Mutating a minibinder against a DUF4352 protein from Lacinutrix

The binder covers a mixed surface on this DUF4352 domain-containing protein from Lacinutrix: a face of β-strands, a neighbouring loop and the greasy N-terminal stretch, with lysines and arginines around the rim. The structures and every verdict on binding here come from computation, not experiment.

The target sequence is MKKLAILLFFITASVMAQKKEKIDRDQLYSYSENLEFTIYKIGRTRMTNRGNVNYVAEKGKRFISMMFQFKNNSSEKQIIDFANIQLVDKDQNLIKIDMVVKALKLTSKLNRYEQSLKGNKKRIFAVEFEIPIDKKEKISALKVKGKIIELVYK

The 69-residue helical binder starts as MTNLEKVKKDYQEVLEANDKKDVKDDELSKLIFEAVDFVDANPPSKWTDEHYDEFRRKLKKMKDYILSQ

The two are predicted to dock like this:
Amino acid sequence: MKKLAILLFFITASVMAQKKEKIDRDQLYSYSENLEFTIYKIGRTRMTNRGNVNYVAEKGKRFISMMFQFKNNSSEKQIIDFANIQLVDKDQNLIKIDMVVKALKLTSKLNRYEQSLKGNKKRIFAVEFEIPIDKKEKISALKVKGKIIELVYK
Amino acid sequence: MTNLEKVKKDYQEVLEANDKKDVKDDELSKLIFEAVDFVDANPPSKWTDEHYDEFRRKLKKMKDYILSQ
Repeated sequence: MKKLAILLFFITASVMAQKKEKIDRDQLYSYSENLEFTIYKIGRTRMTNRGNVNYVAEKGKRFISMMFQFKNNSSEKQIIDFANIQLVDKDQNLIKIDMVVKALKLTSKLNRYEQSLKGNKKRIFAVEFEIPIDKKEKISALKVKGKIIELVYK
Repeated sequence: MTNLEKVKKDYQEVLEANDKKDVKDDELSKLIFEAVDFVDANPPSKWTDEHYDEFRRKLKKMKDYILSQ
């Protein structure tokens, strides 16, 4: 299977639909002084493909994905390092991002964590967290560059 | 071809178009979010032929927009 098929997980039929509280898509979060982001979607799926390996979450668990829109508020190129973003689970364990996909771009590398963003530009990224969590667990927080950020729902 | 295979083909064409054009403006972001909203409102496990056709129209709109830039 070509790695390009992995780019479909937000757009095609692999994402399990669940009724959840809606993430507040207008809430701004800070990555750094010059980089802010919104969260457009939080997704849950039982199955994911990572490289040549298919992973199936344990019964009752789901892999978590997020769609971010980042904005660079400076005139200078900025770097987003997705290794600095972790999901905080209910037990305060940190779950790292395993896959980063730039929306509507072909990518040859699944684990390219450093992404550049030109001055005054926005960009959509989709990420998937490495370890699945309980399907009913509310996603309450991220850890971003060492700082806990509580997610706002509406 | 199945409806799913047709959607995958259309999605691949969008990716190929944007590999050439590298569009990343607000209009394309709006089109992406509209497709995401469609999937949220219509779980893919329950798609009818009309849902597949509508989603394919959204993908073709993205492709056409990209190529026009």

The binder's first helix lies against the target's L104 loop, and its second crosses target Y40, M67, Q69 and I124. The loop between those helices faces target K105 and R123. Each mutant is made from the running best and compared with it, and mutations always refer to the binder.

We begin with K24Q, at a loop lysine that rests against the similarly charged target R123. The mutation is predicted to improve binding. Glutamine lies along target K118, K121 and R123, while binder D22 gains salt bridges to K118 and R123. Removing a positive charge probably lets the loop settle into this basic patch. K24Q enters the running best.

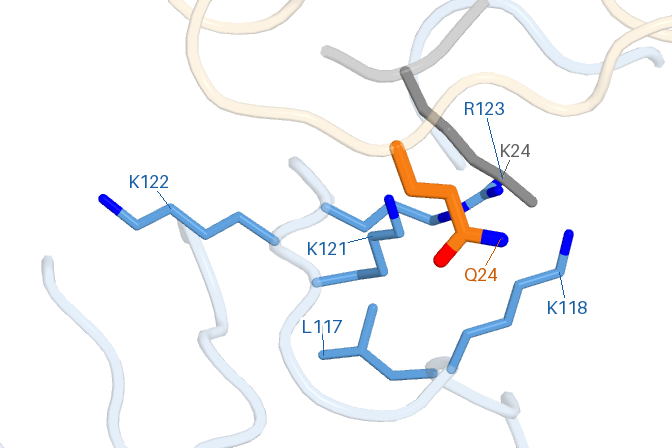
K24Q beside target K118, K121 and R123, with the old side chain gray, the new one orange and target residues blue. The close-ups each come from a single predicted structure, whose polar contacts are dashed; the text goes by what most predictions agree on, which may be fewer bonds.

F33K replaces a second-helix ring that touches target Y40, M67, Q69 and I124. Computed binding goes down sharply. Lysine still reaches Y40 and I124 and hydrogen-bonds to Q69, but loses M67, and some first-helix contacts go too. A flexible, charged chain seems a poor substitute on this largely nonpolar patch, so F33 stays.

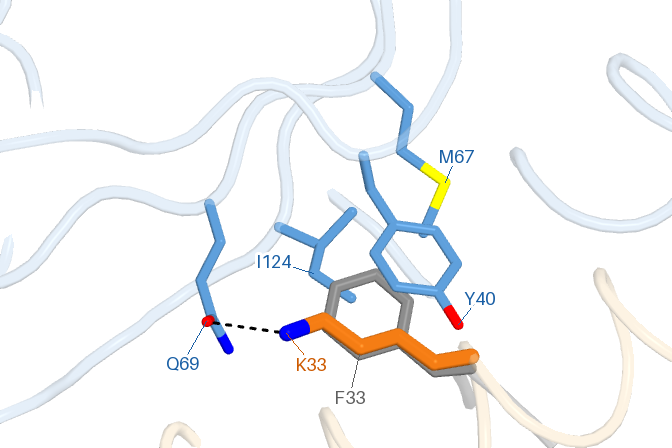
F33K with target Y40, M67, Q69 and I124.

The next mutant pairs D25Q with D37Q. Binder D25 only grazes target K122, whereas D37 forms a salt bridge with target R25 and a hydrogen bond to Y40. The predicted effect is strongly negative, and the binder can no longer be placed reliably. Losing the D37 salt bridge is the likelier cause, though the two changes are not separated. Both aspartates remain.

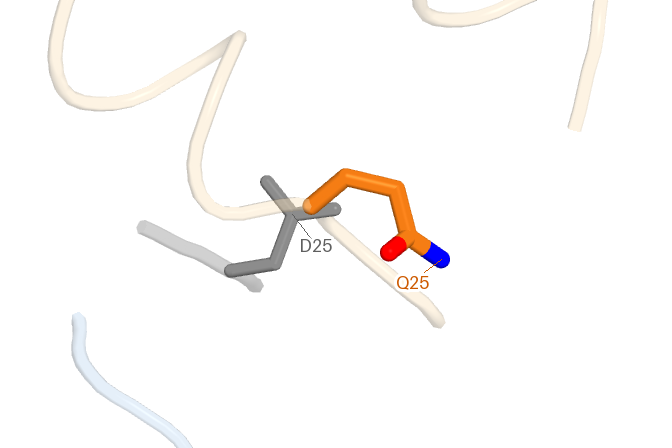
D25Q, laid onto the earlier design's pose, with no target residue close enough to be drawn.

F33N puts a small amide in place of the ring that spans target Y40, M67, Q69 and I124. This mutant is expected to be a much weaker binder and is discarded. No trustworthy arrangement of the complex emerges, presumably because asparagine is too short and polar to cover the patch.

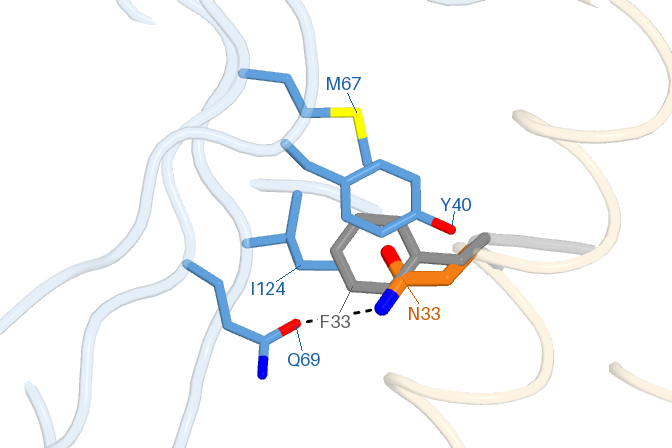
F33N with target Y40, M67, Q69 and I124.

E16K and D19E come together in the first helix, where E16 has no lasting contact with the target and D19 just brushes target K105. Computed binding goes up. K16 also stays clear of the target, while E19 makes a backbone hydrogen bond to K105; binder D22 loses its salt bridge to target K118. Glutamate suits a helix better than aspartate, which may help, but neither mutation can be credited alone. Both are carried forward.

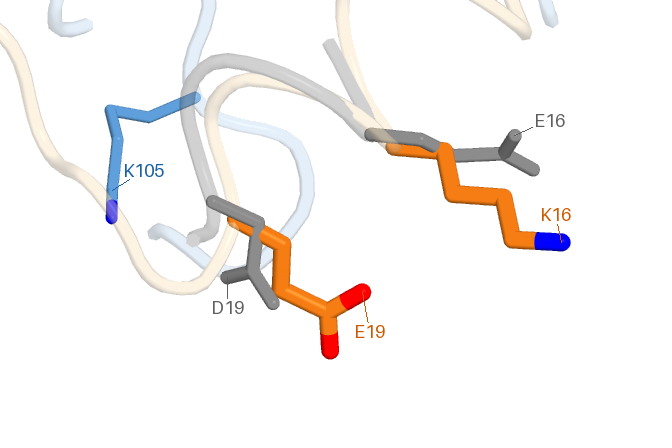
D19E and E16K, with target K105.

F33K is then tried in this updated background, where the ring still sits on target Y40, M67, Q69 and I124. It is predicted to impair binding severely and is dropped. As before, lysine hydrogen-bonds to Q69 and loses M67, suggesting that the polar bond cannot repay the lost hydrophobic cover.

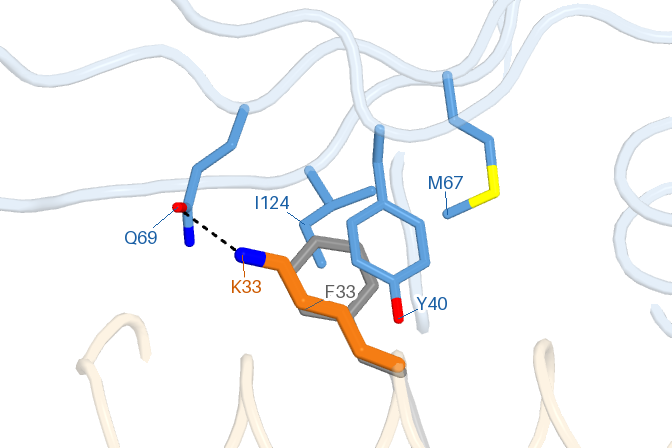
F33K in the updated background, with target Y40, M67, Q69 and I124.

S29V with F33L changes a serine that hydrogen-bonds to target Q69, along with the ring one turn away on the Y40 and M67 patch. The predicted effect is negative. Valine touches target K122 and I124 but cannot make the hydrogen bond, and leucine keeps Y40 and I124 without reaching M67 or Q69. Either loss could be responsible, and neither mutation is kept.

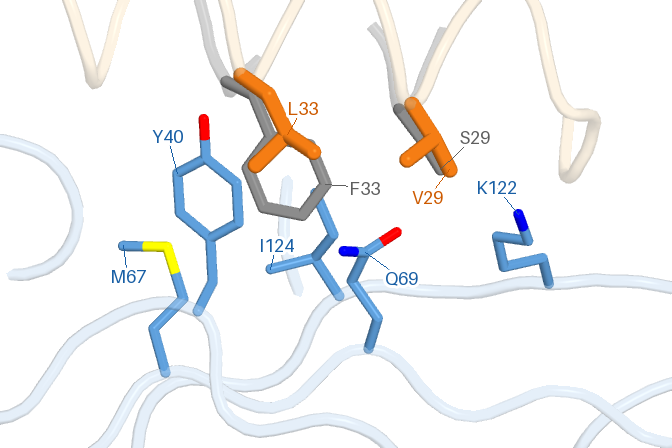
F33L and S29V, with target Y40, M67, Q69, K122 and I124.

In K8V with V36E, the binder's lysine has been touching target L4, and its valine nestles among target F10, Y40 and M67. Computed binding falls steeply, leaving no dependable model of the complex. A carboxylate pushed into that greasy cluster is the obvious suspect, although K8V may contribute. The running best stands.

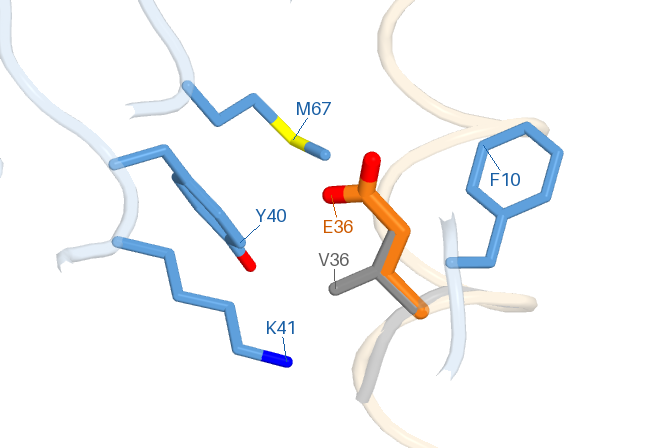
V36E, laid onto the earlier design's pose, with target F10, Y40, K41 and M67.

L15W and D26Y install aromatics where leucine contacts target L104 and K105 and aspartate pairs with target K122. We expect a far weaker binder from this pair, which is set aside. Its position on the target becomes uncertain. Tryptophan may crowd the target's loop, and tyrosine cannot supply the aspartate's charge.

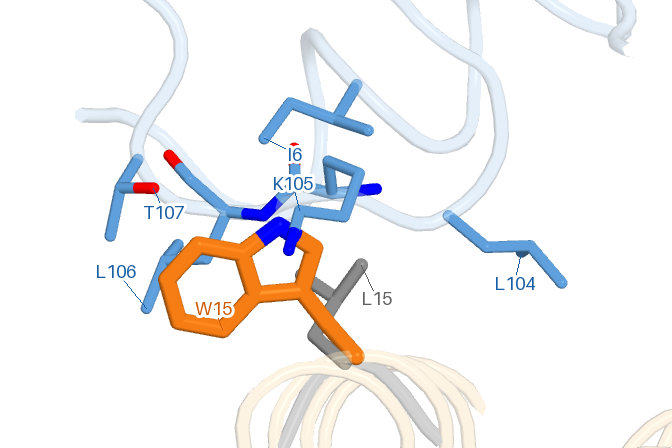
L15W, laid onto the earlier design's pose, with target I6, L104, K105, L106 and T107.

Next come S29D and L31M. The serine hydrogen-bonds to target Q69, and the leucine has no persistent partner on the target. Together they are predicted to improve binding. Aspartate keeps the Q69 bond and adds contact with target I124, while methionine stays out of the interface. Binder Q24 now hydrogen-bonds to target R123, and binder I32 and V36 meet target F9. A short acid plausibly suits a site near target K122, but an indirect effect of M31 is possible. Both join the running best.

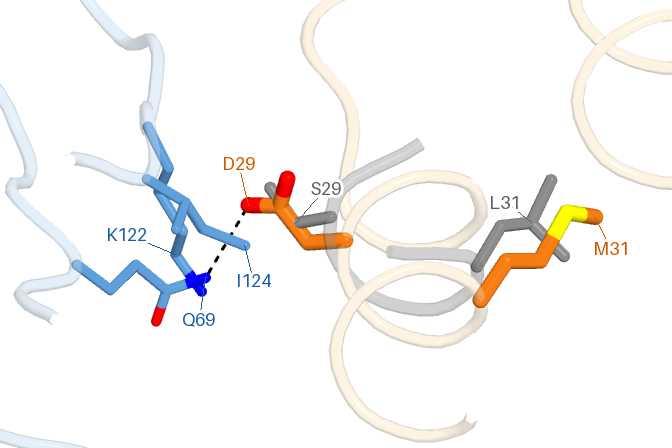
S29D and L31M, with target Q69, K122 and I124.

N18K alters a first-helix asparagine with a backbone hydrogen bond to target K105. Computed binding goes down. The new lysine sits near target R123, the binder shifts, and both E19 and D22 lose their bonds to target K105. Repulsion between like charges is the likely trigger, and N18 is retained.

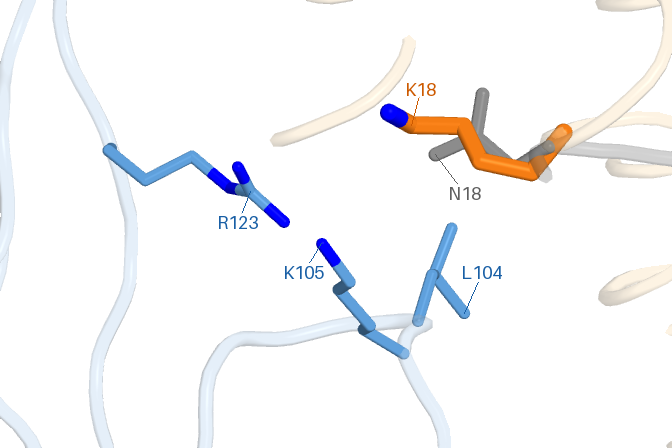
N18K with target L104, K105 and R123.

P44A and F55S change a loop proline resting on target F10 and a third-helix ring resting on target F9. The predicted effect is large and negative, so neither is adopted. Alanine loses touch with the target, serine hardly reaches F9, and as the binder moves, its I32 and V36 also leave F9. The pair probably dismantles a hydrophobic cradle for the target's phenylalanines, and may loosen the binder's own fold.

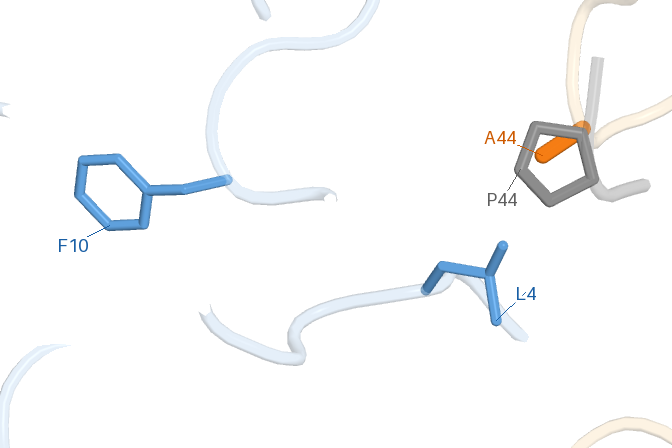
P44A with target L4 and F10.

L15Q is combined with D29E. The leucine contacts target A5, L104, K105 and L106, and the aspartate engages target Q69 and I124. This mutant is expected to bind much more weakly and is not kept. Glutamine hydrogen-bonds to the K105 backbone but loses A5; glutamate holds Q69 and gains a salt bridge to target K122 but leaves I124. Binder A35 and V36 slip off target F9. The new polar bonds apparently fail to offset poorer nonpolar packing.

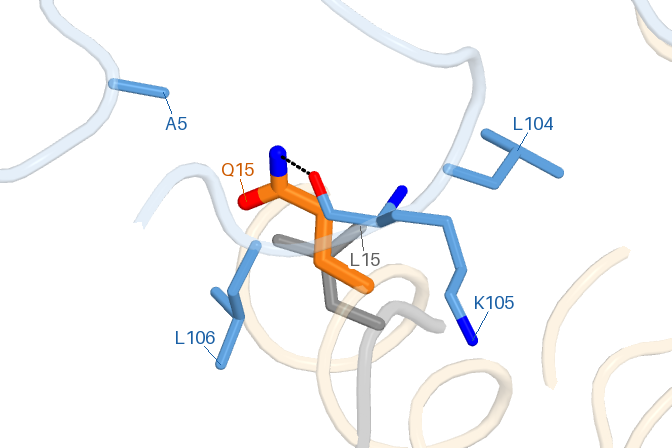
L15Q with target A5, L104, K105 and L106.

E19K reverses the charge of a residue that has a backbone hydrogen bond to target K105. It is predicted to impair binding. Lysine makes only glancing contact with K105, binder N18 loses its own bond there, and binder L15 leaves target L106. Two lysines likely repel here, so E19 stays.

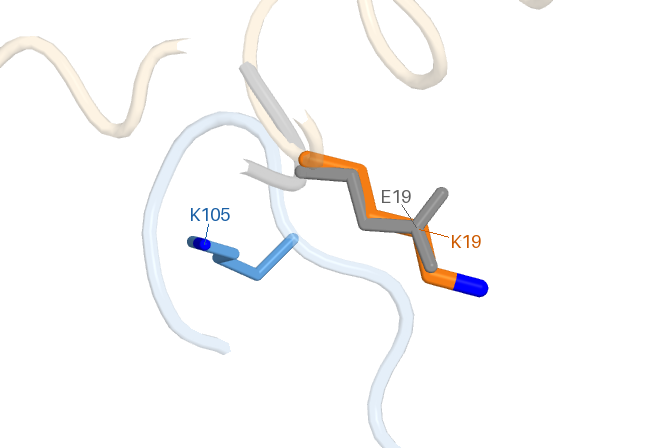
E19K with target K105.

D22A with D29A removes the salt bridges from binder D22 to target K105, K118 and R123, plus the hold of D29 on target Q69 and I124. Computed binding drops a long way, and no convincing placement is found. This fits a need for acids facing the basic rim, without showing which matters more. Both aspartates are kept.

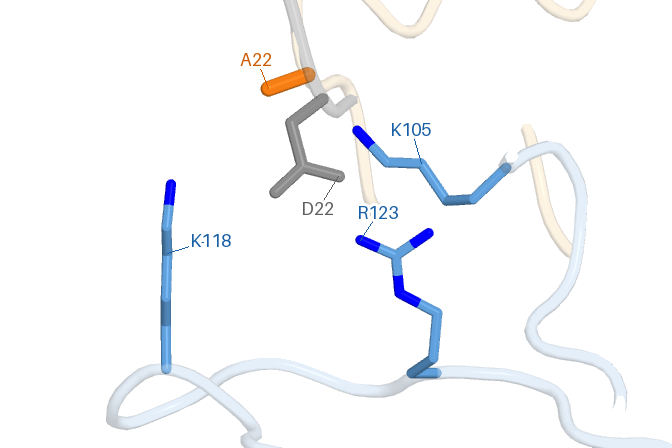
D22A, laid onto the earlier design's pose, with target K105, K118 and R123.

D29T and F33L alter two neighbours that both touch target Q69 and I124, with the ring also covering Y40 and M67. The predicted effect is heavily negative. Threonine scarcely meets Q69 or I124, leucine again misses M67 and Q69, and binder N18 and Q24 lose their hydrogen bonds. The second helix seems to lose polar and nonpolar grip together, and the running best is unchanged.

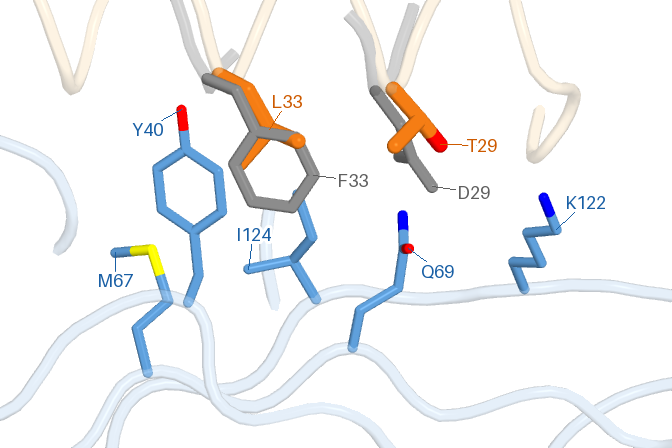
F33L and D29T, with target Y40, M67, Q69, K122 and I124.

Y11W accompanies F33L in another mutant. The tyrosine hydrogen-bonds to the backbone of target I6 and L8 and touches I6, L7 and F9, while F33 covers its usual patch. The result is expected to be a weaker binder. Tryptophan bonds instead to the target's L4 backbone and touches L7, L8 and L104, and leucine holds only Y40 and I124. The binder shifts, and its V14 and L15 lose contacts with the target's L104 loop. Either the larger ring or the smaller leucine could be the cause, and both are discarded.

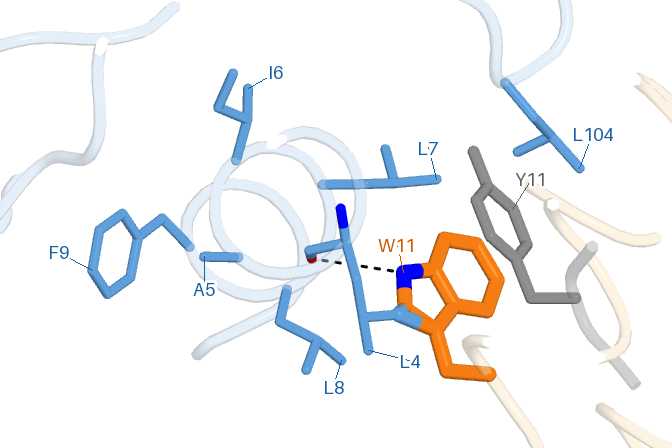
Y11W with the target's L4 to F9 stretch and L104.

The best design overall carries E16K, D19E, K24Q, S29D and L31M. It is predicted to bind far better than the start, with a confidently modelled interface. Its sequence is MTNLEKVKKDYQEVLKANEKKDVQDDELDKMIFEAVDFVDANPPSKWTDEHYDEFRRKLKKMKDYILSQ

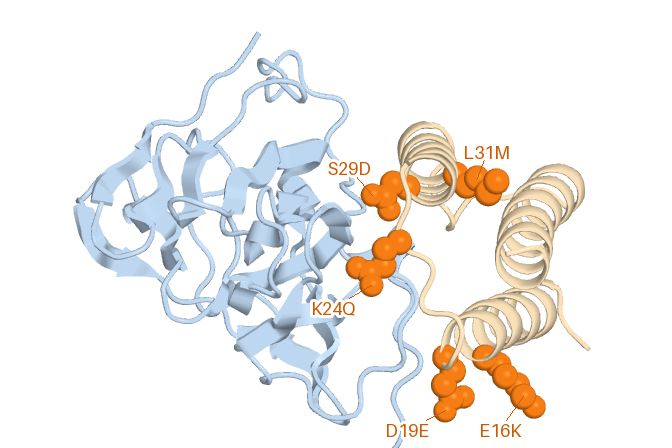
The final complex, target pale blue and binder pale orange, with side chains that differ from the start as orange spheres.

Against this target, the predictions favor a hydrophobic centre edged with acidic and neutral polar residues. Binder position 33 does best as phenylalanine, spanning target Y40, M67, Q69 and I124. Lysine and asparagine fare badly there, and every mutant carrying leucine also scores lower, though always with a second change. On similarly paired evidence, the predictions favor nonpolar V36 beside it, L15 against the target's L104 loop, and Y11, P44 and F55 around the target's N-terminal stretch.

At the rim, they favor neutral glutamine at binder position 24, a short acid at 29 for target Q69, and acids at 19, 22, 26 and 37 facing the target's basic residues. The clearest thing to avoid is lysine at 18, 19 or 24, close to target K105 and R123. Trading nonpolar packing for extra hydrogen bonds, or enlarging positions 11 and 15 to tryptophan, also brings no predicted gain in the combinations tried.